# Fitting a nanobody to a TlpA family reductase

How does a binder cover a surface that mixes oily side chains with exposed backbone? Nonpolar groups favor burial, while backbone amides and carbonyls need new hydrogen-bond partners once water is displaced. This site on a TlpA family protein disulfide reductase from Flavobacterium, built largely of strands and loops, poses both demands. All structures and binding outcomes here are computed, not measured.

Target sequence: MFINFWATWCPPCIAEMPSFQNLYANYQDKIIFLFVTTDSFEKANTFMNKENLTLPVYQSITNPPLEMESSTIPATFLIDKQGNIVLAKIGTANWNSDSFRGKLDQLLKK

Starting nanobody: DVQLQASGGGSVQAGGSLRLSCVASQNISSNALMGWYRQVPGSQRERVALILGGWGFSAGSVEGRFTISRDNAKNSIYLQMNNLKPEDSAVYYCRAFINGGYWGQGTQVTVSS

A model of the two together, with the target as the first chain:
């Protein structure tokens, strides 16, 4: 499971979304993706449509576990099939890199 | 194998509320990922809520009207559905993401205008 915290007012979050869109296109059938925002669904959906993005938007109903709390966005967590955090990244990254996809492929084999 | 039993569906008028329940036949890890999905005929199942341990998520398509919760002592998850709309009419399924995933039997929700 892949969890990204973002907001429509966050330029670093927006900067990484093209790489997320490419990753999502290749892994959406294998991995659950949650693009979690504190914005209203109306703002988030309007933004996604404007940018021609199809990333699945969610809101958190409860506070995250302490291990996944962050005061800074973008923040990204990868959770394995056993519920363990196997990656925690604060800040922007290239999510469609060969090295990251290689890591995902190894995790999916387990 | 784990058996999932979903219940709580029915007919309501628009603006009404329903609470769905899903009970597992065995103890499921408190950290297990579980969720609610819905399906109208001729469409794929749509994910409307997920819960990882006690951490719940609501999908954008339900606009904050649905709340997932978990009671580990009862091996159950719930979906509180408020301010229901006719477009919420569907068969609702629960899922446990264990050993490739298990689906519950669906429960019909019908919202009349």
């Amino acid at each position: 499971m892949f969890i990204n915290f973002w907001a429509t007012w966050c330029p670093p979050c927006i900067a990484e979304m093209p790489s997320f869109q490419n990753l999502y296109a290749n892994y959406q059938d294998k991995i659950i993706f949650l693009f979690v925002t504190t914005d209203s669904f109306e703002k988030a959906n309007t933004f996604m449509n404007k940018e021609n993005l199809t990333l699945p938007v969610y809101q958190s109903i409860t506070n995250p576990p302490l291990e996944m709390e962050s005061s800074t966005i973008p923040a990204t967590f990868l959770i394995d099939k056993q519920g363990n955090i196997v990656l925690a990244k604060i800040g922007t990254a290239n999510w469609n890199s060969d090295s990251f996809r290689g890591k995902l492929d190894q995790l999916l084999k387990k | 194998d784990v058996q999932l039993q979903a219940s709580g569906g029915g007919s309501v008028q628009a603006g009404g509320s329903l609470r769905l329940s899903c009970v597992a036949s065995q103890n499921i890890s408190s950290n297990a990922l579980m969720g609610w999905y819905r399906q109208v005929p001729g469409s794929q199942r749509e994910r409307v809520a997920l819960i990882l341990g006690g951490w719940g998520f609501s999908a954008g398509s339900v606009e904050g009207r649905f709340t997932i919760s978990r009671d580990n002592a009862k091996n159950s998850i719930y979906l509180q559905m408020n301010n229901l709309k006719p477009e919420d009419s569907a068969v609702y399924y629960c899922r446990a993401f264990i050993n490739g995933g298990y689906w519950g039997q669906g429960t019909q929700v019908t919202v009349s205008s």

Numbering runs sequentially along each chain, without an antibody scheme, and swaps always refer to the binder. Each candidate is made from and compared with the working design, the best so far.

At the start, the binder's CDR2 loop does most of the touching. Backbone hydrogen bonds pair binder Gly56, Ser58 and framework Gly60 with target Ile61, Gln59 and Val57, respectively. Binder Trp55 lies against target Ile3, Phe5, Pro64, Pro65 and Met68, and binder Phe57 covers target Leu34 and Val36.

## CDR2 and the nonpolar surface

What happens when W55Y and G56W change neighboring CDR2 residues?

Prediction: The candidate binds much more weakly. No reliable pose emerges, so its contacts are unknown. A bulky indole may fit poorly where glycine pairs with target Ile61, though either swap could contribute.

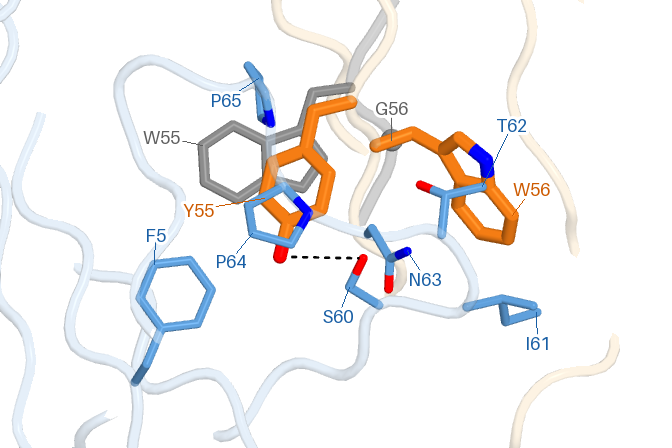
W55Y and G56W near target Phe5, Ile61 and Pro65, with old side chains gray, new ones orange and target residues blue. Only one of the repeated predictions is pictured each time, with dashes for its possible hydrogen bonds; the text goes by what most predictions agree on, which may be fewer bonds.

How does W55Y fare alongside G54L in CDR2 and F97L in CDR3?

Prediction: This is a better predicted binder and becomes the working design. Binder Tyr55 keeps tryptophan's hydrogen bond to target Ser60 and packs against target Phe5, Ser60, Met68 and the loop from Thr62 to Pro65. It leaves target Ile3, which binder Phe57 picks up. Binder Leu54 only grazes target Thr62, and binder Leu97 has less contact with target Ile32 than phenylalanine had. Tyrosine plausibly suits this mixed surface, and its presence here points toward G56W as the earlier difficulty.

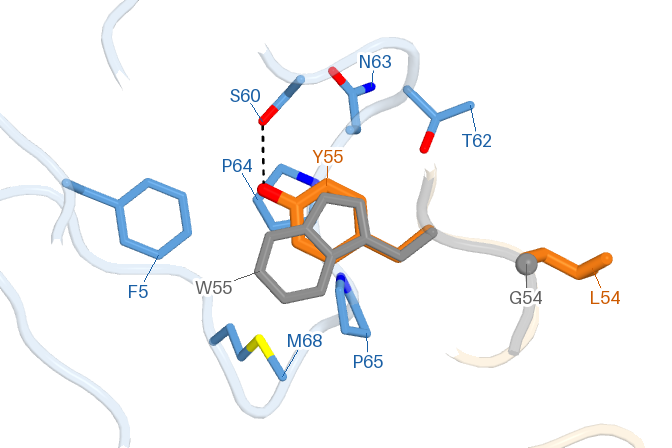
W55Y and G54L near target Phe5, Ser60 and Thr62 through Pro65.

What if L33Y in CDR1 joins L50N and S58G in CDR2?

Prediction: Binding is expected to be much weaker, and the complex cannot be modelled with confidence. The replaced binder residues meet target Met1, Leu34 and Ile61, respectively. Asparagine may be a poor partner for target Leu34, and glycine may loosen the paired strand.

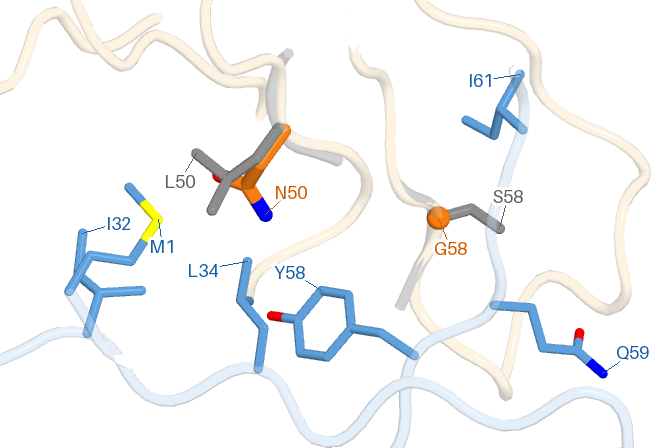
S58G and L50N near target Leu34, Gln59 and Ile61.

Consider L54F, Y55E and F57K, all in CDR2: what do they do?

Prediction: They make a far poorer predicted binder, without a dependable pose. Charges replace the rings that cover target Phe5, Pro65, Leu34 and Val36, and burying charge there is probably costly.

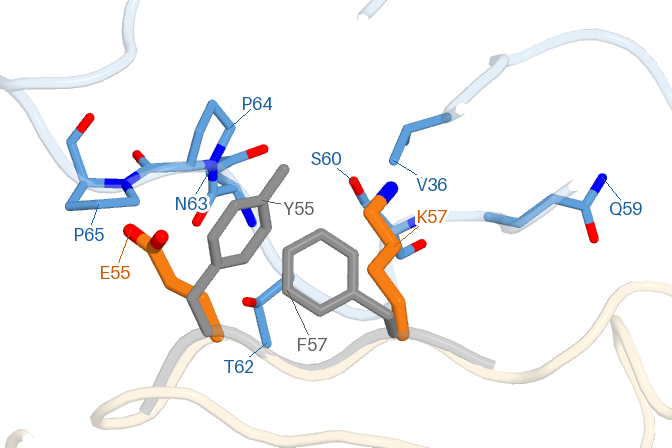
Y55E and F57K, laid onto the earlier design's pose, near target Val36, Ser60 and Pro65.

And what of F57K paired with Y55F?

Prediction: The candidate is again predicted to bind much more weakly, with its placement uncertain. Phenylalanine keeps a ring but lacks the hydroxyl for hydrogen bonding to target Ser60. Lysine, common to this candidate and the previous one, likely suits the oily patch at target Leu34 and Val36 poorly.

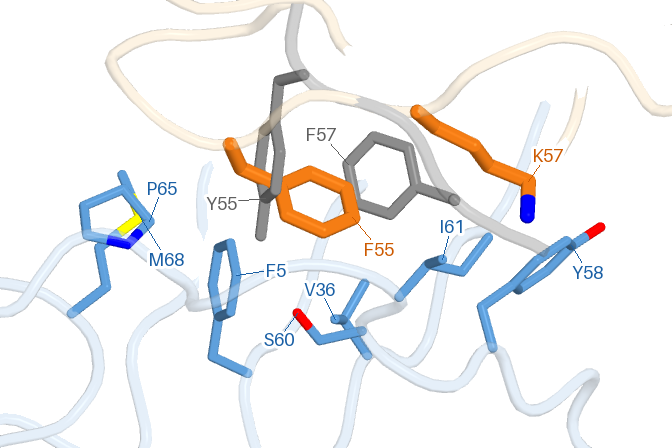
Y55F and F57K near target Phe5, Val36 and Ser60.

Where do Y55T and G56L, side by side in CDR2, take the design?

Prediction: Modelled binding is far weaker, and no trustworthy complex forms. Threonine has a hydroxyl but probably cannot span target Phe5 through to the proline loop as tyrosine does. Leucine also adds bulk opposite target Ile61.

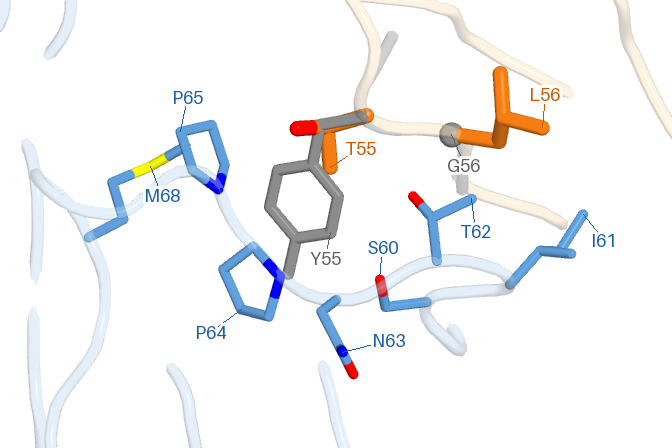
Y55T and G56L near target Ser60, Ile61 and Pro65.

## Along the paired strand

What follows from L54N and G56E, on either side of binder Tyr55?

Prediction: The result is a poorer predicted binder. Both new residues make backbone hydrogen bonds to target Thr62. Binder Glu56 keeps glycine's pairing with target Ile61 and adds packing on both target residues, while binder Ile68 loses touch with target Ile61. The contacts do not readily explain the decline.

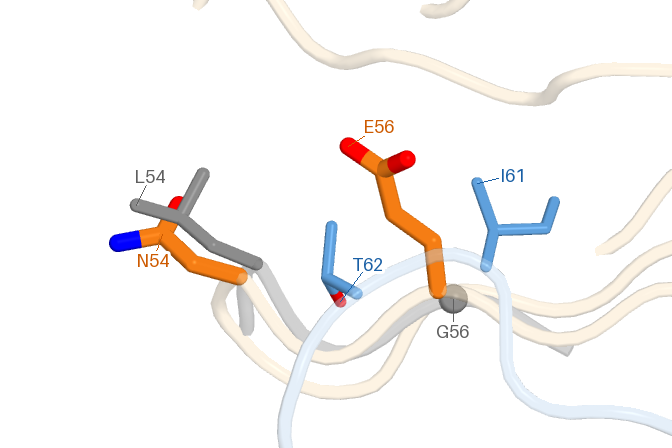
G56E and L54N beside target Ile61 and Thr62.

How do Y55G in CDR2 and L97I in CDR3 compare with the working design?

Prediction: The candidate is predicted to bind more weakly. Binder Gly55 merely brushes the target loop, giving up tyrosine's packing and its hydrogen bond to target Ser60. Binder Ile97 sits more firmly on target Ile32, and binder Phe57 reaches target Ser60, but these gains apparently cannot replace the ring.

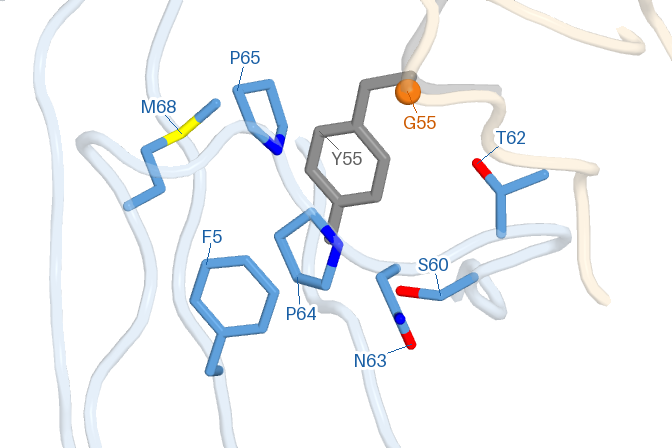
Y55G near target Phe5, Ser60, Pro64, Pro65 and Met68.

What is the effect of F57Y and S58G within the paired CDR2 strand?

Prediction: Expected binding becomes much weaker. Binder Tyr57 still covers target Leu34 and Val36 but leaves Ile3. Binder Gly58 keeps the backbone bond to target Gln59 but no longer packs on Ile61. Binder Tyr55, though unchanged, loses target Phe5 and Ser60, suggesting that changes in the strand can unseat the neighboring ring.

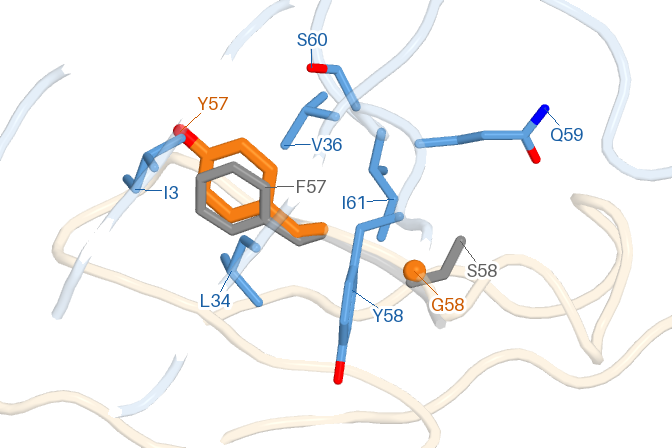
F57Y and S58G near target Ile3, Leu34, Val36, Gln59 and Ile61.

What is the effect of F57I and S58M at those same positions?

Prediction: The candidate is predicted to bind more tightly and takes over as the working design. Binder Ile57 keeps target Leu34 and trades Ile3 and Val36 for Tyr58. Binder Met58 retains serine's backbone bond to target Gln59 and its packing on Ile61. In the binder framework, Arg47 gains packing on target Tyr58, and Glu63 forms hydrogen bonds to target Gln59 and the backbone of target Phe41. Branched isoleucine and flexible methionine may seat the strand better, though their shares cannot be separated.

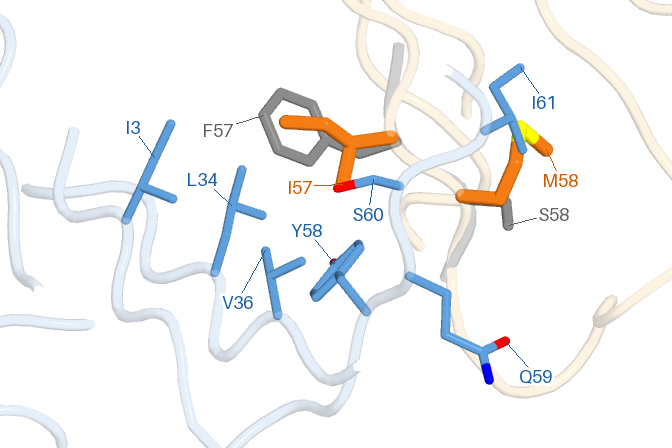
F57I and S58M near target Leu34, Tyr58, Gln59 and Ile61.

## CDR1 and the flanks of CDR2

How does the design respond to L33F in CDR1 with Y55F and G56R in CDR2?

Prediction: It becomes a poorer predicted binder. Binder Phe33 extends from target Met1 to Ile3, and binder Arg56 keeps glycine's backbone bonds while packing on target Ile61. However, binder Phe55 loses target Ser60, Thr62 and Met68. Binder Gly60 also unpairs from target Val57, and binder Glu63 loses its bond to target Phe41. The missing hydrogen bonds may outweigh the new packing.

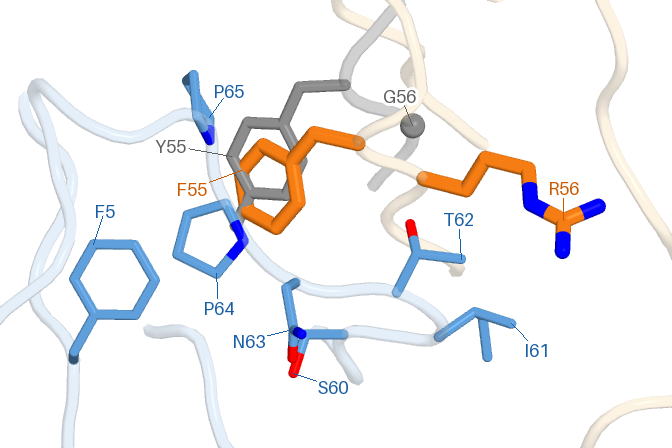
Y55F and G56R near target Phe5, Ser60, Ile61 and Thr62.

What happens when L33K in CDR1 accompanies Y55G?

Prediction: The candidate is expected to bind far more weakly, and its pose is unresolved. Gly55 allowed a pose in an earlier design, so a charge near target Met1 may compound the loss of the ring.

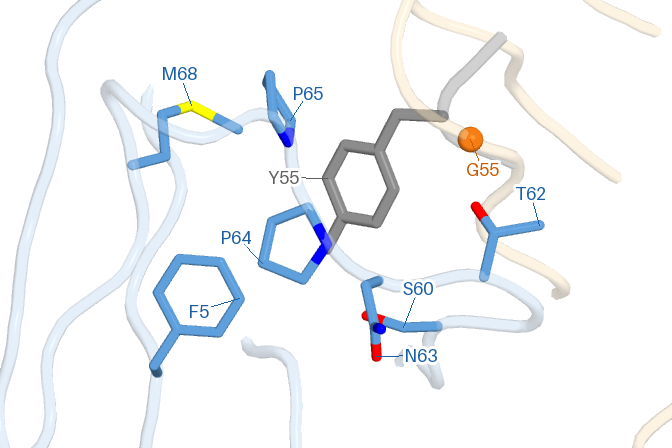
Y55G, laid onto the earlier design's pose, near target Phe5, Ser60 and Pro65.

Take L33M in CDR1 with Y55L and A59Y in CDR2: what results?

Prediction: A much poorer predicted binder results, with no credible pose. Leucine offers neither tyrosine's flat face nor its hydroxyl, and a large ring may crowd target Tyr58 where alanine fits. The role of methionine is unclear.

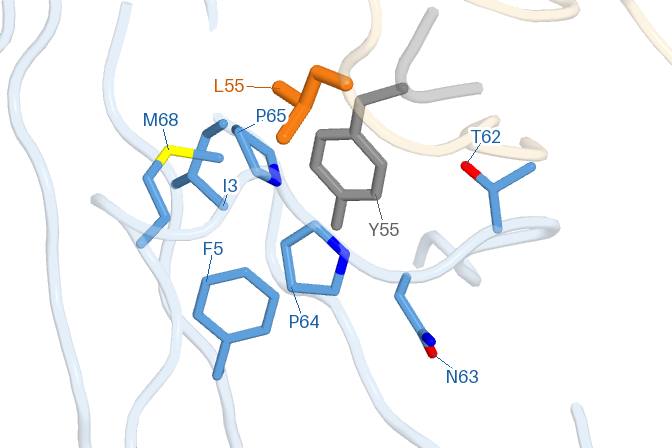
Y55L, laid onto the earlier design's pose, near target Phe5, Pro64, Pro65 and Met68.

What do L50F and G56S, both in CDR2, bring?

Prediction: They bring weaker predicted binding. Binder Phe50 extends beyond target Leu34 to Ile32 and Tyr58, and binder Ser56 keeps glycine's backbone bonds. Meanwhile, binder Arg47 stops packing on target Tyr58, and binder Thr67 leaves target Ile61. The larger ring may displace existing contacts as it makes its own.

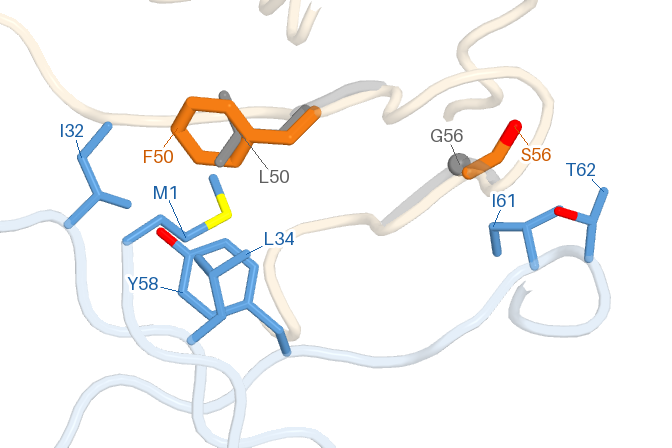
G56S and L50F near target Ile32, Leu34, Tyr58 and Ile61.

How do three leucine swaps, L33I in CDR1 and L50R and L54I in CDR2, turn out?

Prediction: Computed binding is far weaker, with no well-defined complex. Arginine is the likeliest cause because it puts a charge against target Leu34, although the isoleucines also change the shapes offered to target Met1 and Thr62.

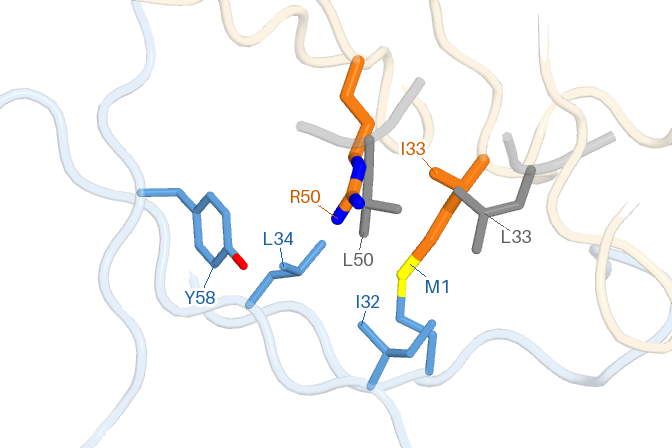
L33I and L50R near target Met1, Ile32, Leu34 and Tyr58.

What about Y55F and A59P in CDR2, together with L97K in CDR3?

Prediction: This candidate is predicted to bind much more weakly and cannot be placed reliably. Beyond the missing hydroxyl, proline could distort the paired strand beside target Tyr58, and lysine brings a charge near target Ile32 and Lys81.

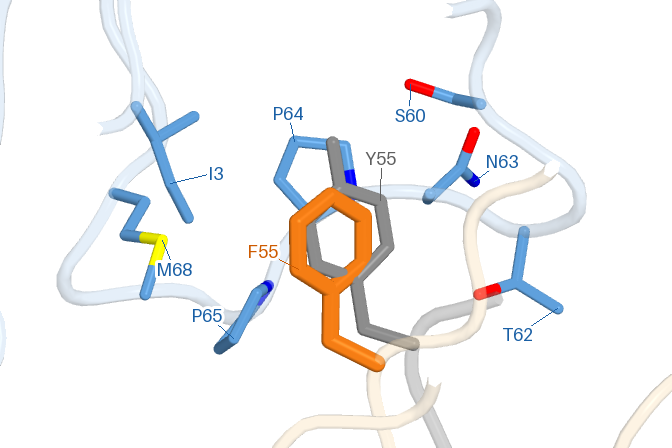
Y55F near target Ser60, Pro64, Pro65 and Met68.

Where does a run of CDR2 swaps, L54P, Y55K and G56N, lead?

Prediction: It leads to a far poorer predicted binder, in a shifted pose. Binder Pro54 has no lasting contact, binder Lys55 keeps target Phe5 but leaves the proline loop for target Phe77, and binder Asn56 hydrogen bonds to target Ser60 and the Ile61 backbone. Binder Gly100 gains a backbone bond to target Lys81, but the pairing with target Val57 disappears, as does packing by binder Arg47 and Ala59 on target Tyr58. The new contacts seem a poor substitute for the original arrangement.

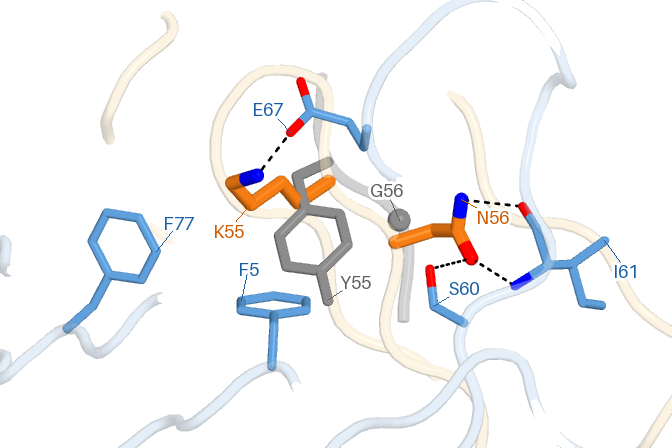
Y55K and G56N near target Phe5, Ser60 and Phe77, with the old binder laid onto the new pose.

What comes of L33N in CDR1 and L54Q in CDR2?

Prediction: The candidate is a better predicted binder and is carried forward. Binder Asn33 only skims target Met1, but binder Leu50 and Leu52 now pack against that methionine. Binder Gln54 makes a backbone hydrogen bond to target Thr62, which leucine only grazed. Binder Leu97 settles on target Ile32, while binder Ile57 leaves target Leu34. These edge positions may be exposed enough to suit amides, though Asn54 made a similar bond in a weaker candidate, so the bond alone is no guarantee.

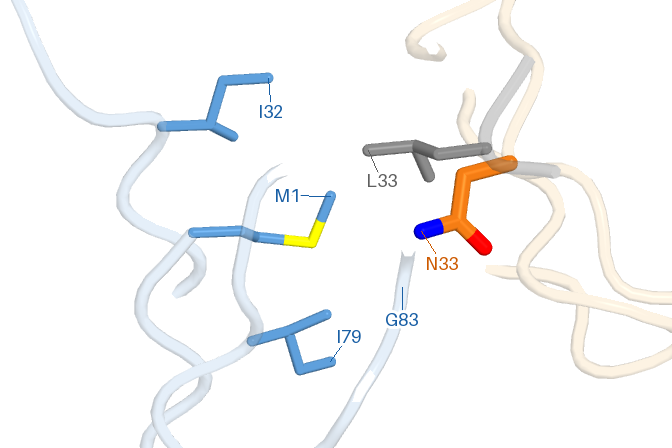
L33N near target Met1, Ile32, Ile79 and Gly83.

How does CDR2 take L52M, I57L and A59S?

Prediction: The candidate is expected to bind more weakly. Binder Met52 reaches target Ile3 as well as Met1, and binder Ser59 keeps alanine's contact with target Tyr58. Binder Leu57 moves from target Tyr58 to Val36 and Ser60. Binder Tyr55 loses target Phe5, and binder Glu63 loses target Ser40 and its bond to the Phe41 backbone. Even conservative swaps appear able to unsettle contacts farther away.

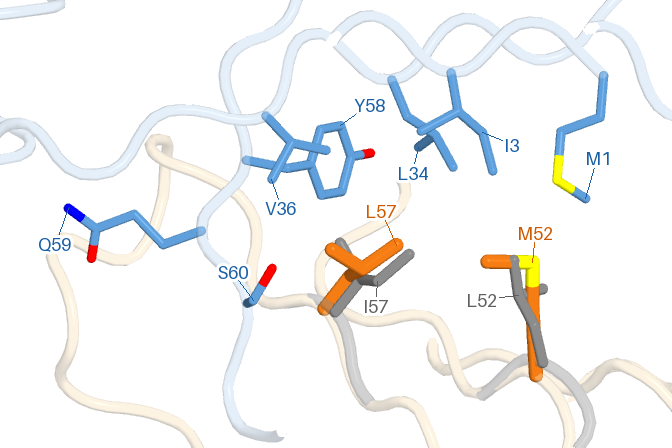
I57L and L52M near target Met1, Ile3, Val36, Tyr58 and Ser60.

## The whole interface

The best design carries L33N, G54Q, W55Y, F57I, S58M and F97L. It is predicted to bind much more tightly than the starting nanobody, and its interface is modelled with confidence.

Final sequence: DVQLQASGGGSVQAGGSLRLSCVASQNISSNANMGWYRQVPGSQRERVALILGQYGIMAGSVEGRFTISRDNAKNSIYLQMNNLKPEDSAVYYCRALINGGYWGQGTQVTVSS

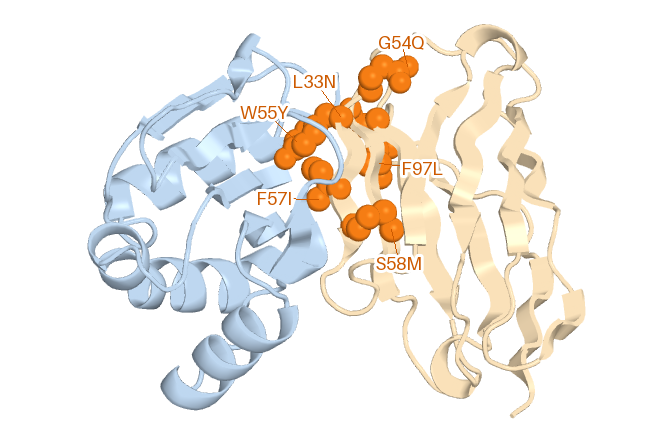
The final complex, with the target pale blue, the binder pale orange and side chains that differ from the start as orange spheres.

What does this target want? Every candidate combines swaps, so single-position preferences remain inferences. The predictions favor a binder strand whose positions 56, 58 and 60 pair with the backbone of target Ile61, Gln59 and Val57. Glycine is favored at binder position 56, even though several other residues keep its hydrogen bonds. Beside it, Tyr55 supplies a ring for target Phe5, Pro64, Pro65 and Met68 and a hydrogen bond to target Ser60.

The favored supporting side chains are nonpolar and moderate in size. Binder Leu50 and Leu52 cover target Met1, with Leu50 also on target Leu34. Binder Ile57 and the small Ala59 meet target Tyr58, binder Met58 meets target Ile61, and binder Leu97 meets target Ile32. Polar groups fit around the edge, with amides at binder positions 33 and 54, and framework Arg47 and Glu63 hydrogen bonding to target Tyr58 and Gln59, respectively.

The predictions argue against charges at binder positions 50, 55 and 57, against replacing Tyr55 or Gly56, and against glycine at 58 or proline at 59. They also disfavor extra packing that comes at the cost of the strand pairing or the tyrosine's fit.